Mutating a minibinder against a CesT family chaperone

The target was a CesT family type III secretion system chaperone from an unclassified Hydrogenophaga.

Target sequence: MKHESPPPPPHGRDAFASLINATCERVGVAPAHAWLNLDVKNHQCATFQVDGVECIVSHRSIDPDALFIHCVFGQVPEARSAEALLALLQLNMAMYGGGSPTFGADTARNLLLCVEERLQDMRAEDLGQRLEHLAMQALGWRKAWLTHA

Starting binder sequence: MRKEIIDYFIRLAEEGRDDEEEVYEYLKERVKDEELKDAAIIGFGLVNRIANKKIKKSKSSKEKRKLYRQLYKVSKAYFKVLEEVLS

Predicted complex (target, then binder):
Amino acid sequence: MKHESPPPPPHGRDAFASLINATCERVGVAPAHAWLNLDVKNHQCATFQVDGVECIVSHRSIDPDALFIHCVFGQVPEARSAEALLALLQLNMAMYGGGSPTFGADTARNLLLCVEERLQDMRAEDLGQRLEHLAMQALGWRKAWLTHA
Amino acid sequence: MRKEIIDYFIRLAEEGRDDEEEVYEYLKERVKDEELKDAAIIGFGLVNRIANKKIKKSKSSKEKRKLYRQLYKVSKAYFKVLEEVLS
Repeated sequence: MKHESPPPPPHGRDAFASLINATCERVGVAPAHAWLNLDVKNHQCATFQVDGVECIVSHRSIDPDALFIHCVFGQVPEARSAEALLALLQLNMAMYGGGSPTFGADTARNLLLCVEERLQDMRAEDLGQRLEHLAMQALGWRKAWLTHA
Repeated sequence: MRKEIIDYFIRLAEEGRDDEEEVYEYLKERVKDEELKDAAIIGFGLVNRIANKKIKKSKSSKEKRKLYRQLYKVSKAYFKVLEEVLS
């Protein structure tokens, strides 16, 4: 039996930190400006500003192979909220699967665009491109909300 | 006409087209009521699914950037029509 195995895939806290630091180098951001000083030994977060959109990239020890990105792009509008929310739900259904983003809302009624990625499949170049994509879509939705609000 | 709108979006995604004005004009002329709005929502979602699947498979940063640009431009056209229908 062959017992030689491939090196373990990168995962966990150290791999996430290396990815964030490499992404910082690639986009020209000092790591101290990206890392959020929220504790927690089991939950790491970093923030990137892309074209005025705040994107938060996070990792949790309970999901060692995963990372999550979310961008706030607006607020639930006070007027015509049902129409806007229905459109977002329909988009979620149409985009379901395939690595597509998901729309959501938090308890403060922020509208979010969310993605889960495999940590071992992400290089700093890939993360940077994903952030640019999400920020570009967030700007589109931000414009739509301002018009309706 | 619903299938026509959905097929348009599928062709956009497969062909990699990113002409924002073309997409806007096409949708503006066709998405005028709730029945056709639903078709546009489905089609837009399919563009996202197809393009993101290609992005996930791609090993080329240039190709990924082109696909993200397509998503951005199609999204802008879609949101502009959505804004006008909701007005």

Every structure and every effect on binding described here was a computational prediction, and none was measured.

The first mutant combined p.Gly45Tyr and p.Lys56Arg, and was predicted to bind more weakly than the starting design, which served as the reference. In binder helix 3, Gly45 had grazed target Leu91, Ala94 and Met95, while Lys56 had just reached target Gly98. The mutant could not be placed reliably on the target. A tyrosine ring may have been too bulky where glycine had allowed a close approach, but neither mutation was tested alone.

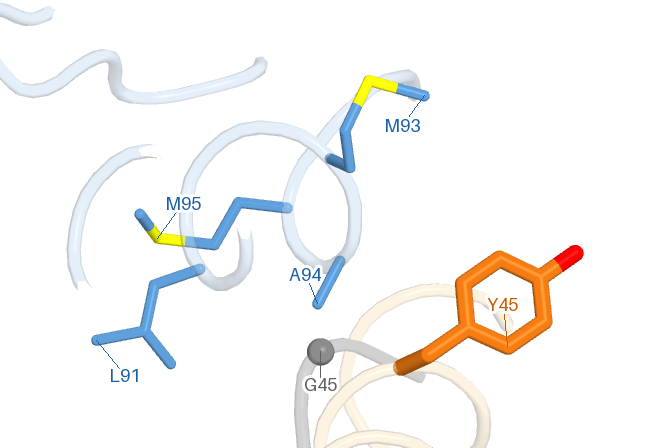
The p.Gly45Tyr site, with the old residue in gray, the new side chain in orange, and target Leu91, Met93, Ala94 and Met95 in blue. Only one of the repeated predictions is pictured each time, with dashes for its possible hydrogen bonds; the description keeps to bonds found in a majority of the models.

When introduced into the reference, p.Gly45Ala had no clear effect on predicted binding. The added methyl group rested against target Ala94, and binder Lys53 and Lys56 settled onto target Gly98, while binder Tyr68 lost target Gln129 and binder Leu82 lost target Trp141. There seemed to be room for a small side chain but no net benefit, so glycine stayed.

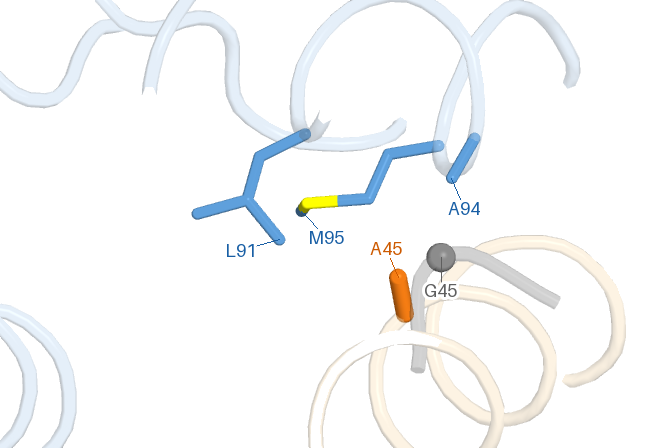
The p.Gly45Ala site beside target Leu91, Ala94 and Met95.

For p.Phe79Gln, in binder helix 4, the computed verdict was probably a neutral change. Phenylalanine had lain against target Gly140 and Trp141, whereas glutamine kept only Gly140. The hydrogen bond from binder Asn48 to target Gln137 also went, as did packing by binder Leu82 and Leu86. The contacts did not explain why these losses cost so little. The mutation was not kept.

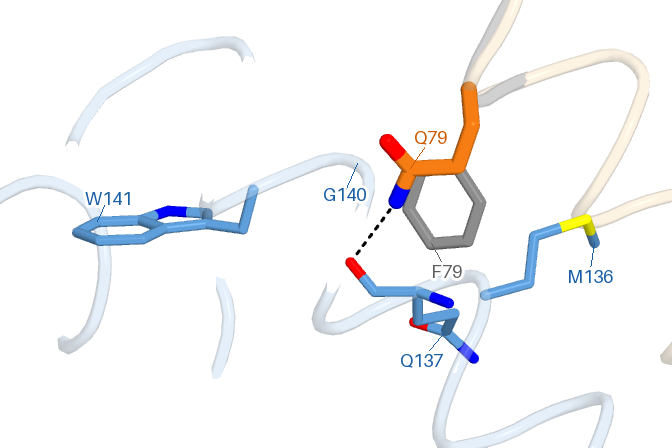
The p.Phe79Gln site with target Met136, Gln137, Gly140 and Trp141, the old binder overlaid on the new pose.

With p.Lys59Leu and p.Ser61Lys, the binder was expected to hold the target less tightly. Neither Lys59, in a binder loop, nor Ser61, early in helix 4, had made a lasting contact, and the mutant had no dependable binding geometry, so the cause remained unclear.

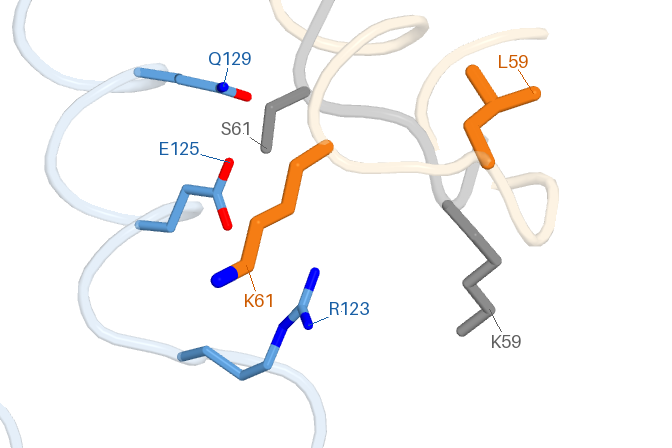
The p.Ser61Lys and p.Lys59Leu mutant overlaid on the earlier pose, with target Arg123, Glu125 and Gln129.

Swapping in p.Ser61Lys with p.Phe79Leu left a weaker predicted binder. Binder Phe79 had covered target Gly140 and Trp141, and where the leucine would sit was uncertain. Since glutamine had been tolerated at 79, losing the ring was an incomplete explanation. Either the branched shape of leucine or the lysine at 61 could have been responsible.

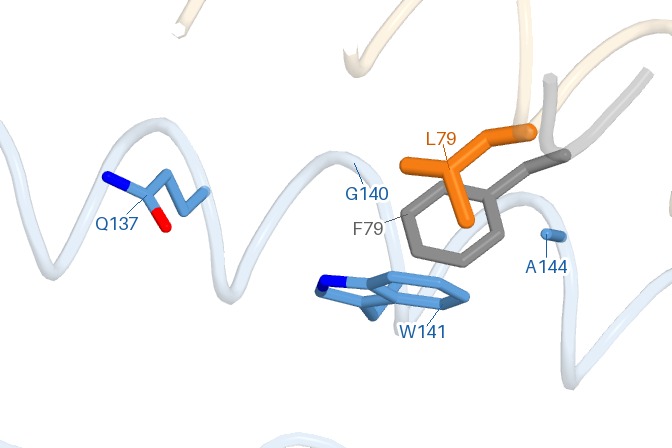
The p.Phe79Leu site with target Gln137, Gly140, Trp141 and Ala144.

Introduced together, p.Asn52Gln and p.Ser61Lys impaired modelled binding. Asn52, in binder helix 3, had touched target Ser100 and hydrogen-bonded to target Arg130, and the mutant gave no trustworthy complex. The extra methylene of glutamine might have misplaced the amide. However, all the mutants carrying Lys61 so far had fared worse, which made it a suspect too.

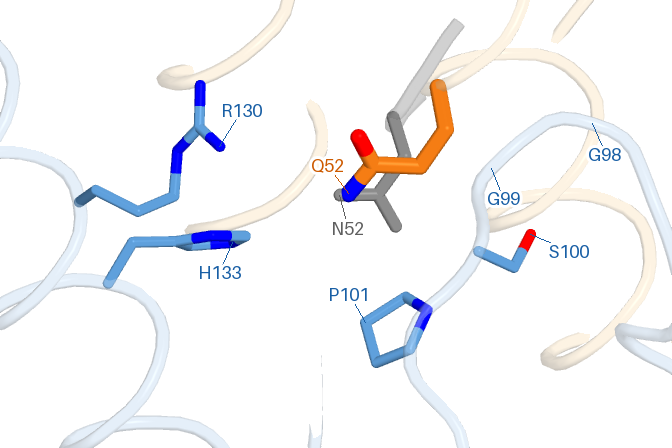
The p.Asn52Gln site near target Gly98 to Pro101, Arg130 and His133.

The prediction for p.Phe44Ile with p.Lys64Met was probably a worse binder. Phe44, in binder helix 3, had only brushed target Leu91. Lys64, in helix 4, had formed a salt bridge with target Asp126 while lying near the like charge of target Arg123. Methionine would remove both the attraction and the repulsion, perhaps at a net cost, but the mutant's placement was unreliable and the mutations could not be separated.

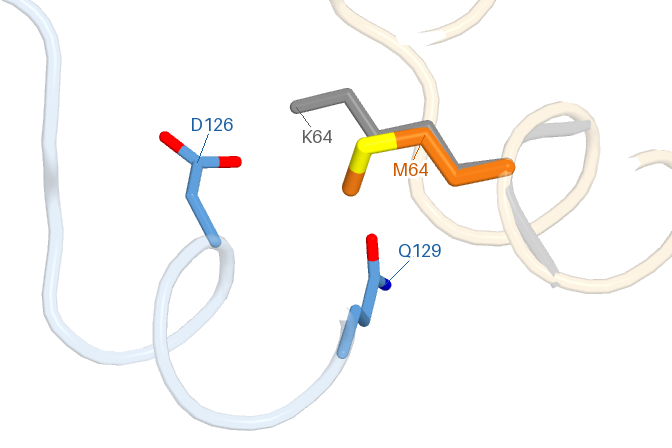
The p.Lys64Met site overlaid on the earlier pose, with target Asp126 and Gln129.

With p.Lys37Leu, the binder was predicted to bind far more avidly. Neither lysine nor leucine at this helix 3 position made a steady target contact. The differences lay elsewhere: binder Glu34 gained a salt bridge to target Arg80, binder Ser75 met target Met136, and binder Leu82 moved from target Trp141 to Ala144. Leucine favors helices and may have steadied or adjusted the binder's fold, an indirect effect that the contacts could not establish. This mutant became the reference.

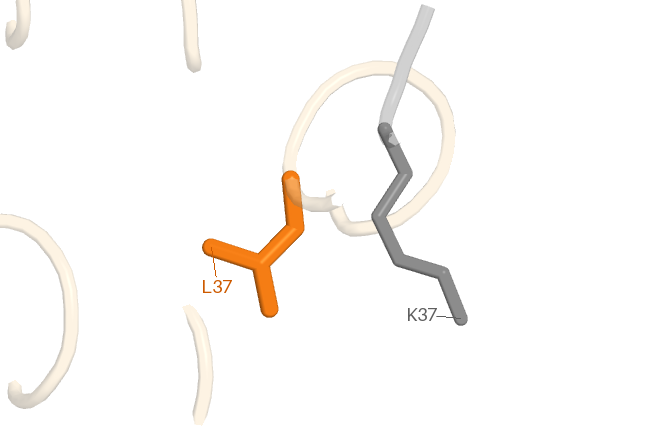
The p.Lys37Leu site, with no target residue near enough to be drawn.

Swapping p.Glu83Tyr into the new reference gave a much weaker predicted binder. Glu83, late in binder helix 4, had rested on target Lys143 and Ala144 and formed a salt bridge with that lysine. No convincing complex emerged with tyrosine. Losing the charge pair, adding a bulky ring, or both could account for this.

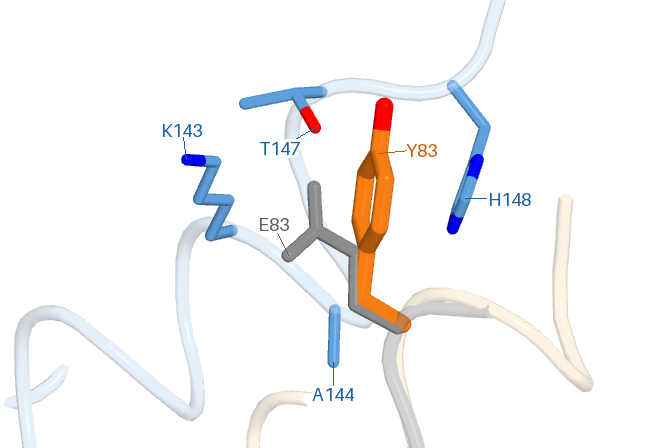
The p.Glu83Tyr site overlaid on the earlier pose, with target Lys143, Ala144, Thr147 and His148.

When introduced into binder helix 3, p.Arg49Leu impaired predicted binding. Arginine had lain along target Met95 and hydrogen-bonded to the backbone of target Tyr96. Leucine preserved the Met95 contact, but its side chain could not donate a hydrogen bond. This suggested that the polar tip of arginine mattered here, and that nonpolar packing alone was not enough.

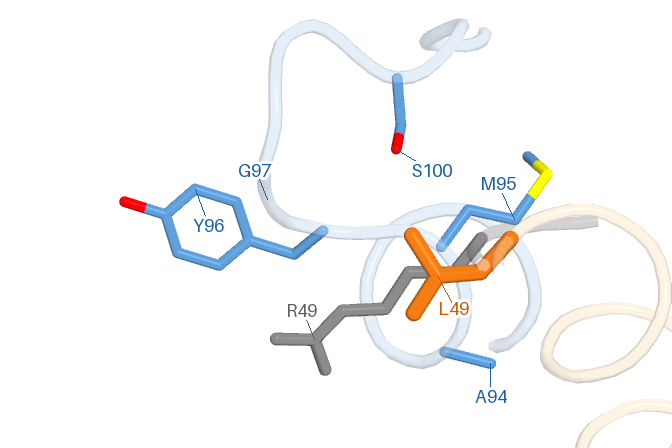
The p.Arg49Leu site with target Ala94, Met95, Tyr96, Gly97 and Ser100.

The computed call on p.Ile41Met with p.Lys76Glu was probably a far worse binder. In binder helix 3, Ile41 had fitted against target Ala87, Gln90 and Leu91, and methionine dropped Gln90. In helix 4, Lys76 had leaned on target Met136, which glutamate scarcely reached. Binder Phe44 and Arg49 found new contacts, but the bridge from binder Glu34 to target Arg80 broke. Poorer packing at either mutated site could have contributed.

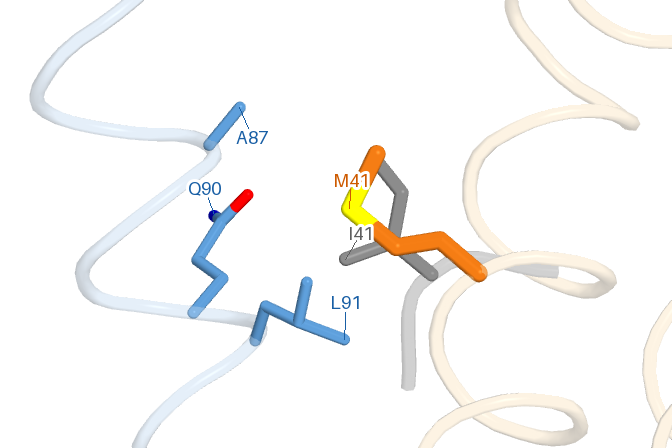
The p.Ile41Met site with target Ala87, Gln90 and Leu91.

With p.Lys64His and p.Leu86Asn, the binder was expected to bind far less avidly. Histidine made only glancing contact with target Asp126, where lysine had formed a salt bridge. Near the binder's C terminus, Leu86 had nestled against target Ala144 and Trp145, whereas asparagine hydrogen-bonded to target Arg80 and the Ala144 backbone. Binder Glu34 again lost its bridge to Arg80. The new hydrogen bonds apparently did not repay the lost packing and charge pairs.

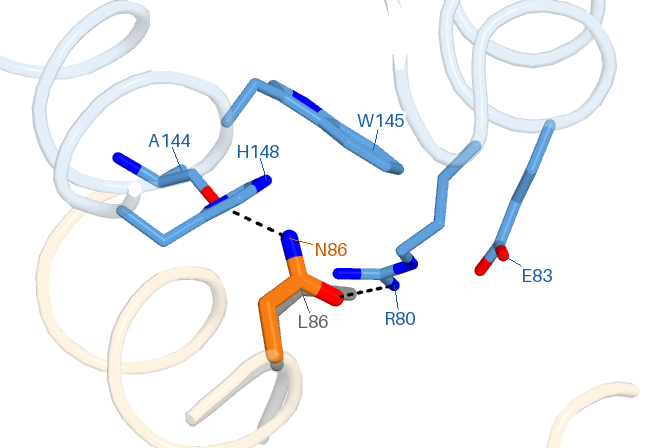
The p.Leu86Asn site with target Arg80, Glu83, Ala144, Trp145 and His148.

Swapping in p.Leu86Thr alone left the binder much weaker in the prediction. The packing against target Ala144 and Trp145 disappeared, leaving a backbone hydrogen bond to target Arg80. This mutant isolated position 86 and suggested that a small polar residue could not replace the nonpolar reach of leucine.

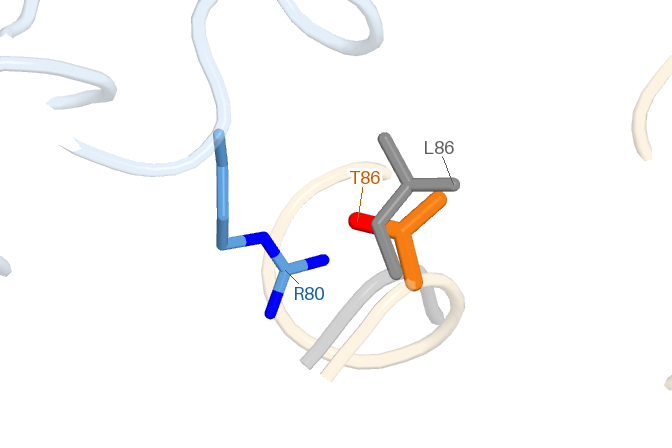
The p.Leu86Thr site with target Arg80, the old binder overlaid on the new pose.

Introduced one helical turn earlier, p.Leu82Asn severely impaired computed binding. Binder Leu82 had sat against target Ala144, and the mutant found no reliable position on the target. An amide is costly to bury without hydrogen-bond partners, which may be why it suited this nonpolar patch so poorly.

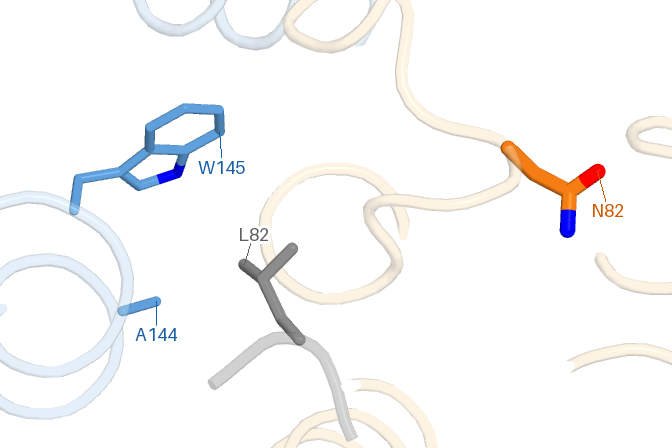
The p.Leu82Asn site overlaid on the earlier pose, with target Ala144 and Trp145.

For p.Ile42Trp, in binder helix 3, the prediction was probably a much worse binder. Isoleucine had only skimmed target Ala94, while tryptophan pressed on both Met93 and Ala94, and binder Phe44, Asn48 and Tyr78 gained contacts too. However, binder Glu34 lost its bridge to target Arg80, and binder Arg49 lost its bond to the target Tyr96 backbone. The large ring may have shifted the helix, buying contact at the expense of more useful polar interactions.

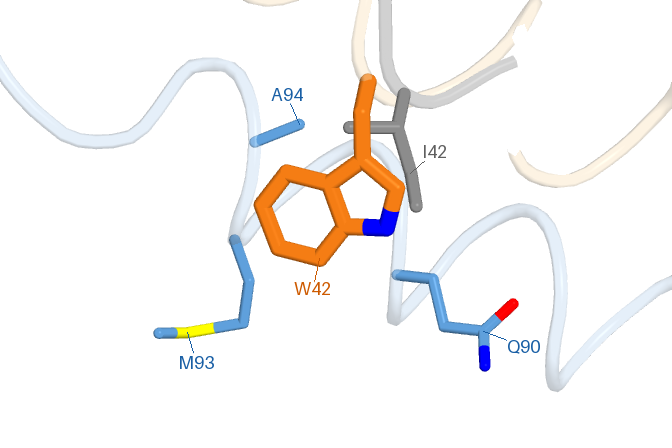
The p.Ile42Trp site with target Gln90, Met93 and Ala94.

With p.Ser61Lys and p.Leu86Ser, the binder was modelled as binding far less tightly. Binder Ser61 had lightly touched target Arg123, and binder Leu86 had covered target Ala144 and Trp145. The mutant's pose was too uncertain to interpret. The result matched the other polar replacements at 86, although Lys61 may have shared the blame.

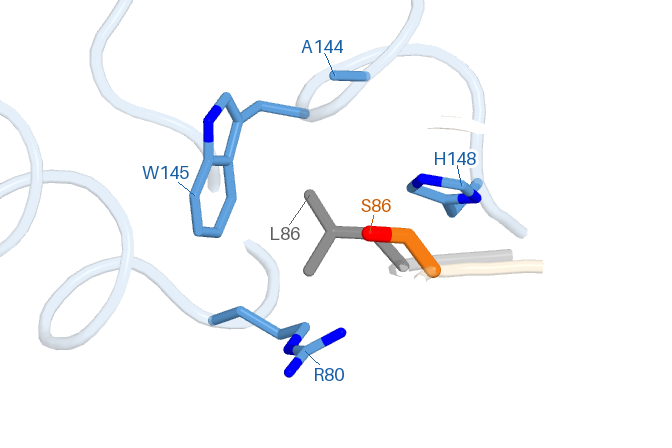
The p.Leu86Ser site overlaid on the earlier pose, with target Arg80, Ala144, Trp145 and His148.

Swapping in p.Leu46Gln and p.Tyr72Asp made a far stronger predicted binder. In binder helix 3, Leu46 had simply rested on target Ala94, whereas glutamine hydrogen-bonded to its backbone. In helix 4, aspartate kept the contact that Tyr72 had made with target Met136 and added hydrogen bonds to target His133 and Gln137. Binder Ser61 also engaged target Glu125, Asp126 and Gln129, though binder Leu86 lost target Ala144. Both new side chains seemed to satisfy polar groups beside nonpolar patches, but neither could be credited alone. Both were carried into the new reference.

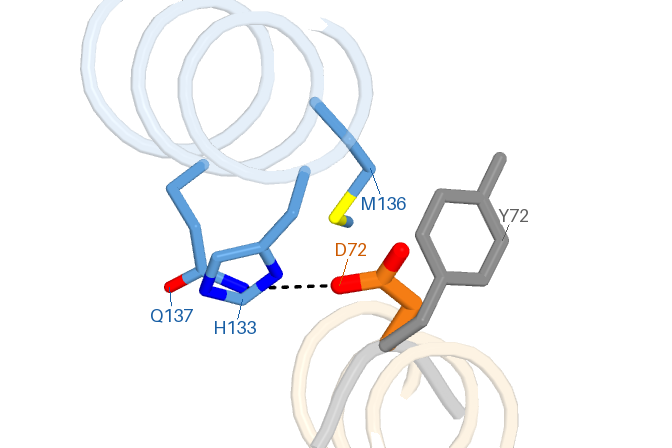
The p.Tyr72Asp site with target His133, Met136 and Gln137.

When introduced into that reference, p.Leu82Lys and p.Glu83Ala greatly impaired predicted binding. Lysine retained leucine's contacts with target Ala144 and Trp145 and added Trp141. Alanine gave up glutamate's packing on target Lys143 and Ala144, only grazing Ala144, Thr147 and His148. Some hydrogen bonds formed elsewhere and others broke, including that from binder Asp72 to target Gln137. A charge in the nonpolar patch and the loss of an acid near target Lys143 were both plausible causes, in line with the earlier single mutants.

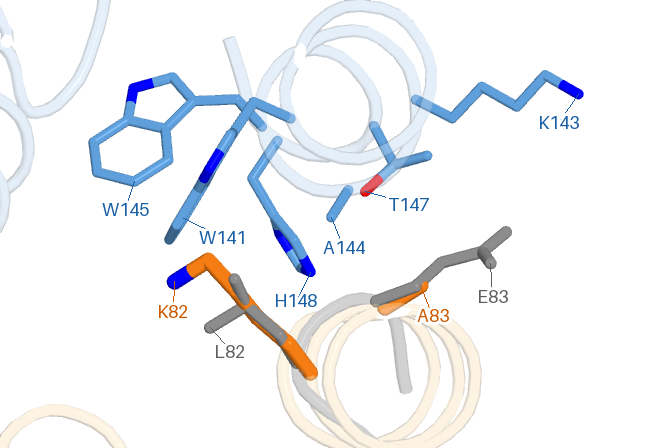
The p.Leu82Lys and p.Glu83Ala sites with target Trp141, Lys143, Ala144, Trp145, Thr147 and His148.

The computed verdict on p.Arg65Tyr, in binder helix 4, was probably a neutral change. Tyrosine lay against target Gln129 as arginine had, but without the backbone hydrogen bond, and binder Ser61 and Tyr68 also lost contacts with Gln129. Those interactions appeared to be dispensable, and the reference stayed as it was.

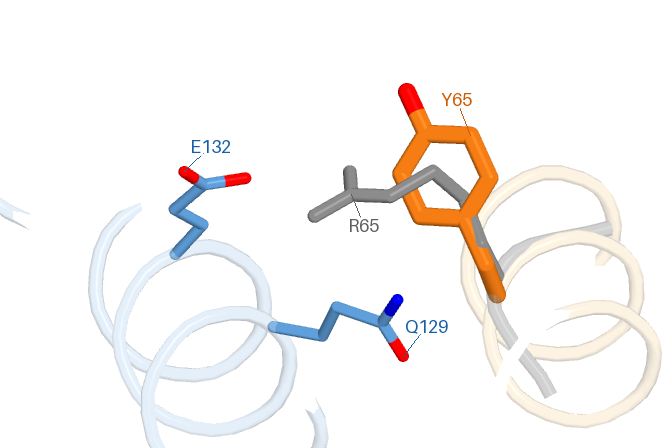
The p.Arg65Tyr site with target Gln129 and Glu132.

The best design overall carried p.Lys37Leu, p.Leu46Gln and p.Tyr72Asp. It had a confidently modelled interface and was predicted to bind far better than the starting design.

Final binder sequence: MRKEIIDYFIRLAEEGRDDEEEVYEYLKERVKDEELLDAAIIGFGQVNRIANKKIKKSKSSKEKRKLYRQLDKVSKAYFKVLEEVLS

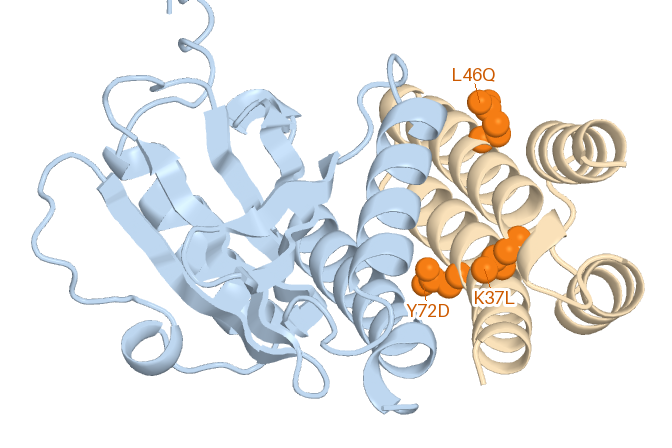
The final complex, with the target in pale blue, the binder in pale orange and the side chains that differ from the start as orange spheres.

Taken together, the predictions favored a binder that combined nonpolar packing with well-placed polar groups along helices 3 and 4. On binder helix 3, that meant Ile41 against target Ala87 and Leu91, a small residue at 45, and hydrogen-bond donors at 46 and 49 for the backbone of target Ala94 and Tyr96. Leucine was preferred to lysine at 37, despite making no steady contact. An acid at 34 paired with target Arg80, and several much poorer mutants lost that bridge.

On binder helix 4, the predictions favored Ser61 and Lys64 near target Asp126, Tyr68 and Leu71 against target His133, and Asp72, tested only alongside Gln46, bonding to target His133 and Gln137. The end of the helix was especially sensitive, calling for leucines at 82 and 86 by target Ala144 and Trp145, and glutamate at 83 beside target Lys143. Binder positions 65 and 79 tolerated tyrosine and glutamine, respectively. The changes to avoid were polar residues at 82 or 86, replacing Glu83 or Arg49, and tryptophan at 42. Tyrosine at 45 and lysine at 61 also looked unfavorable, though both were seen only in combination with other mutations.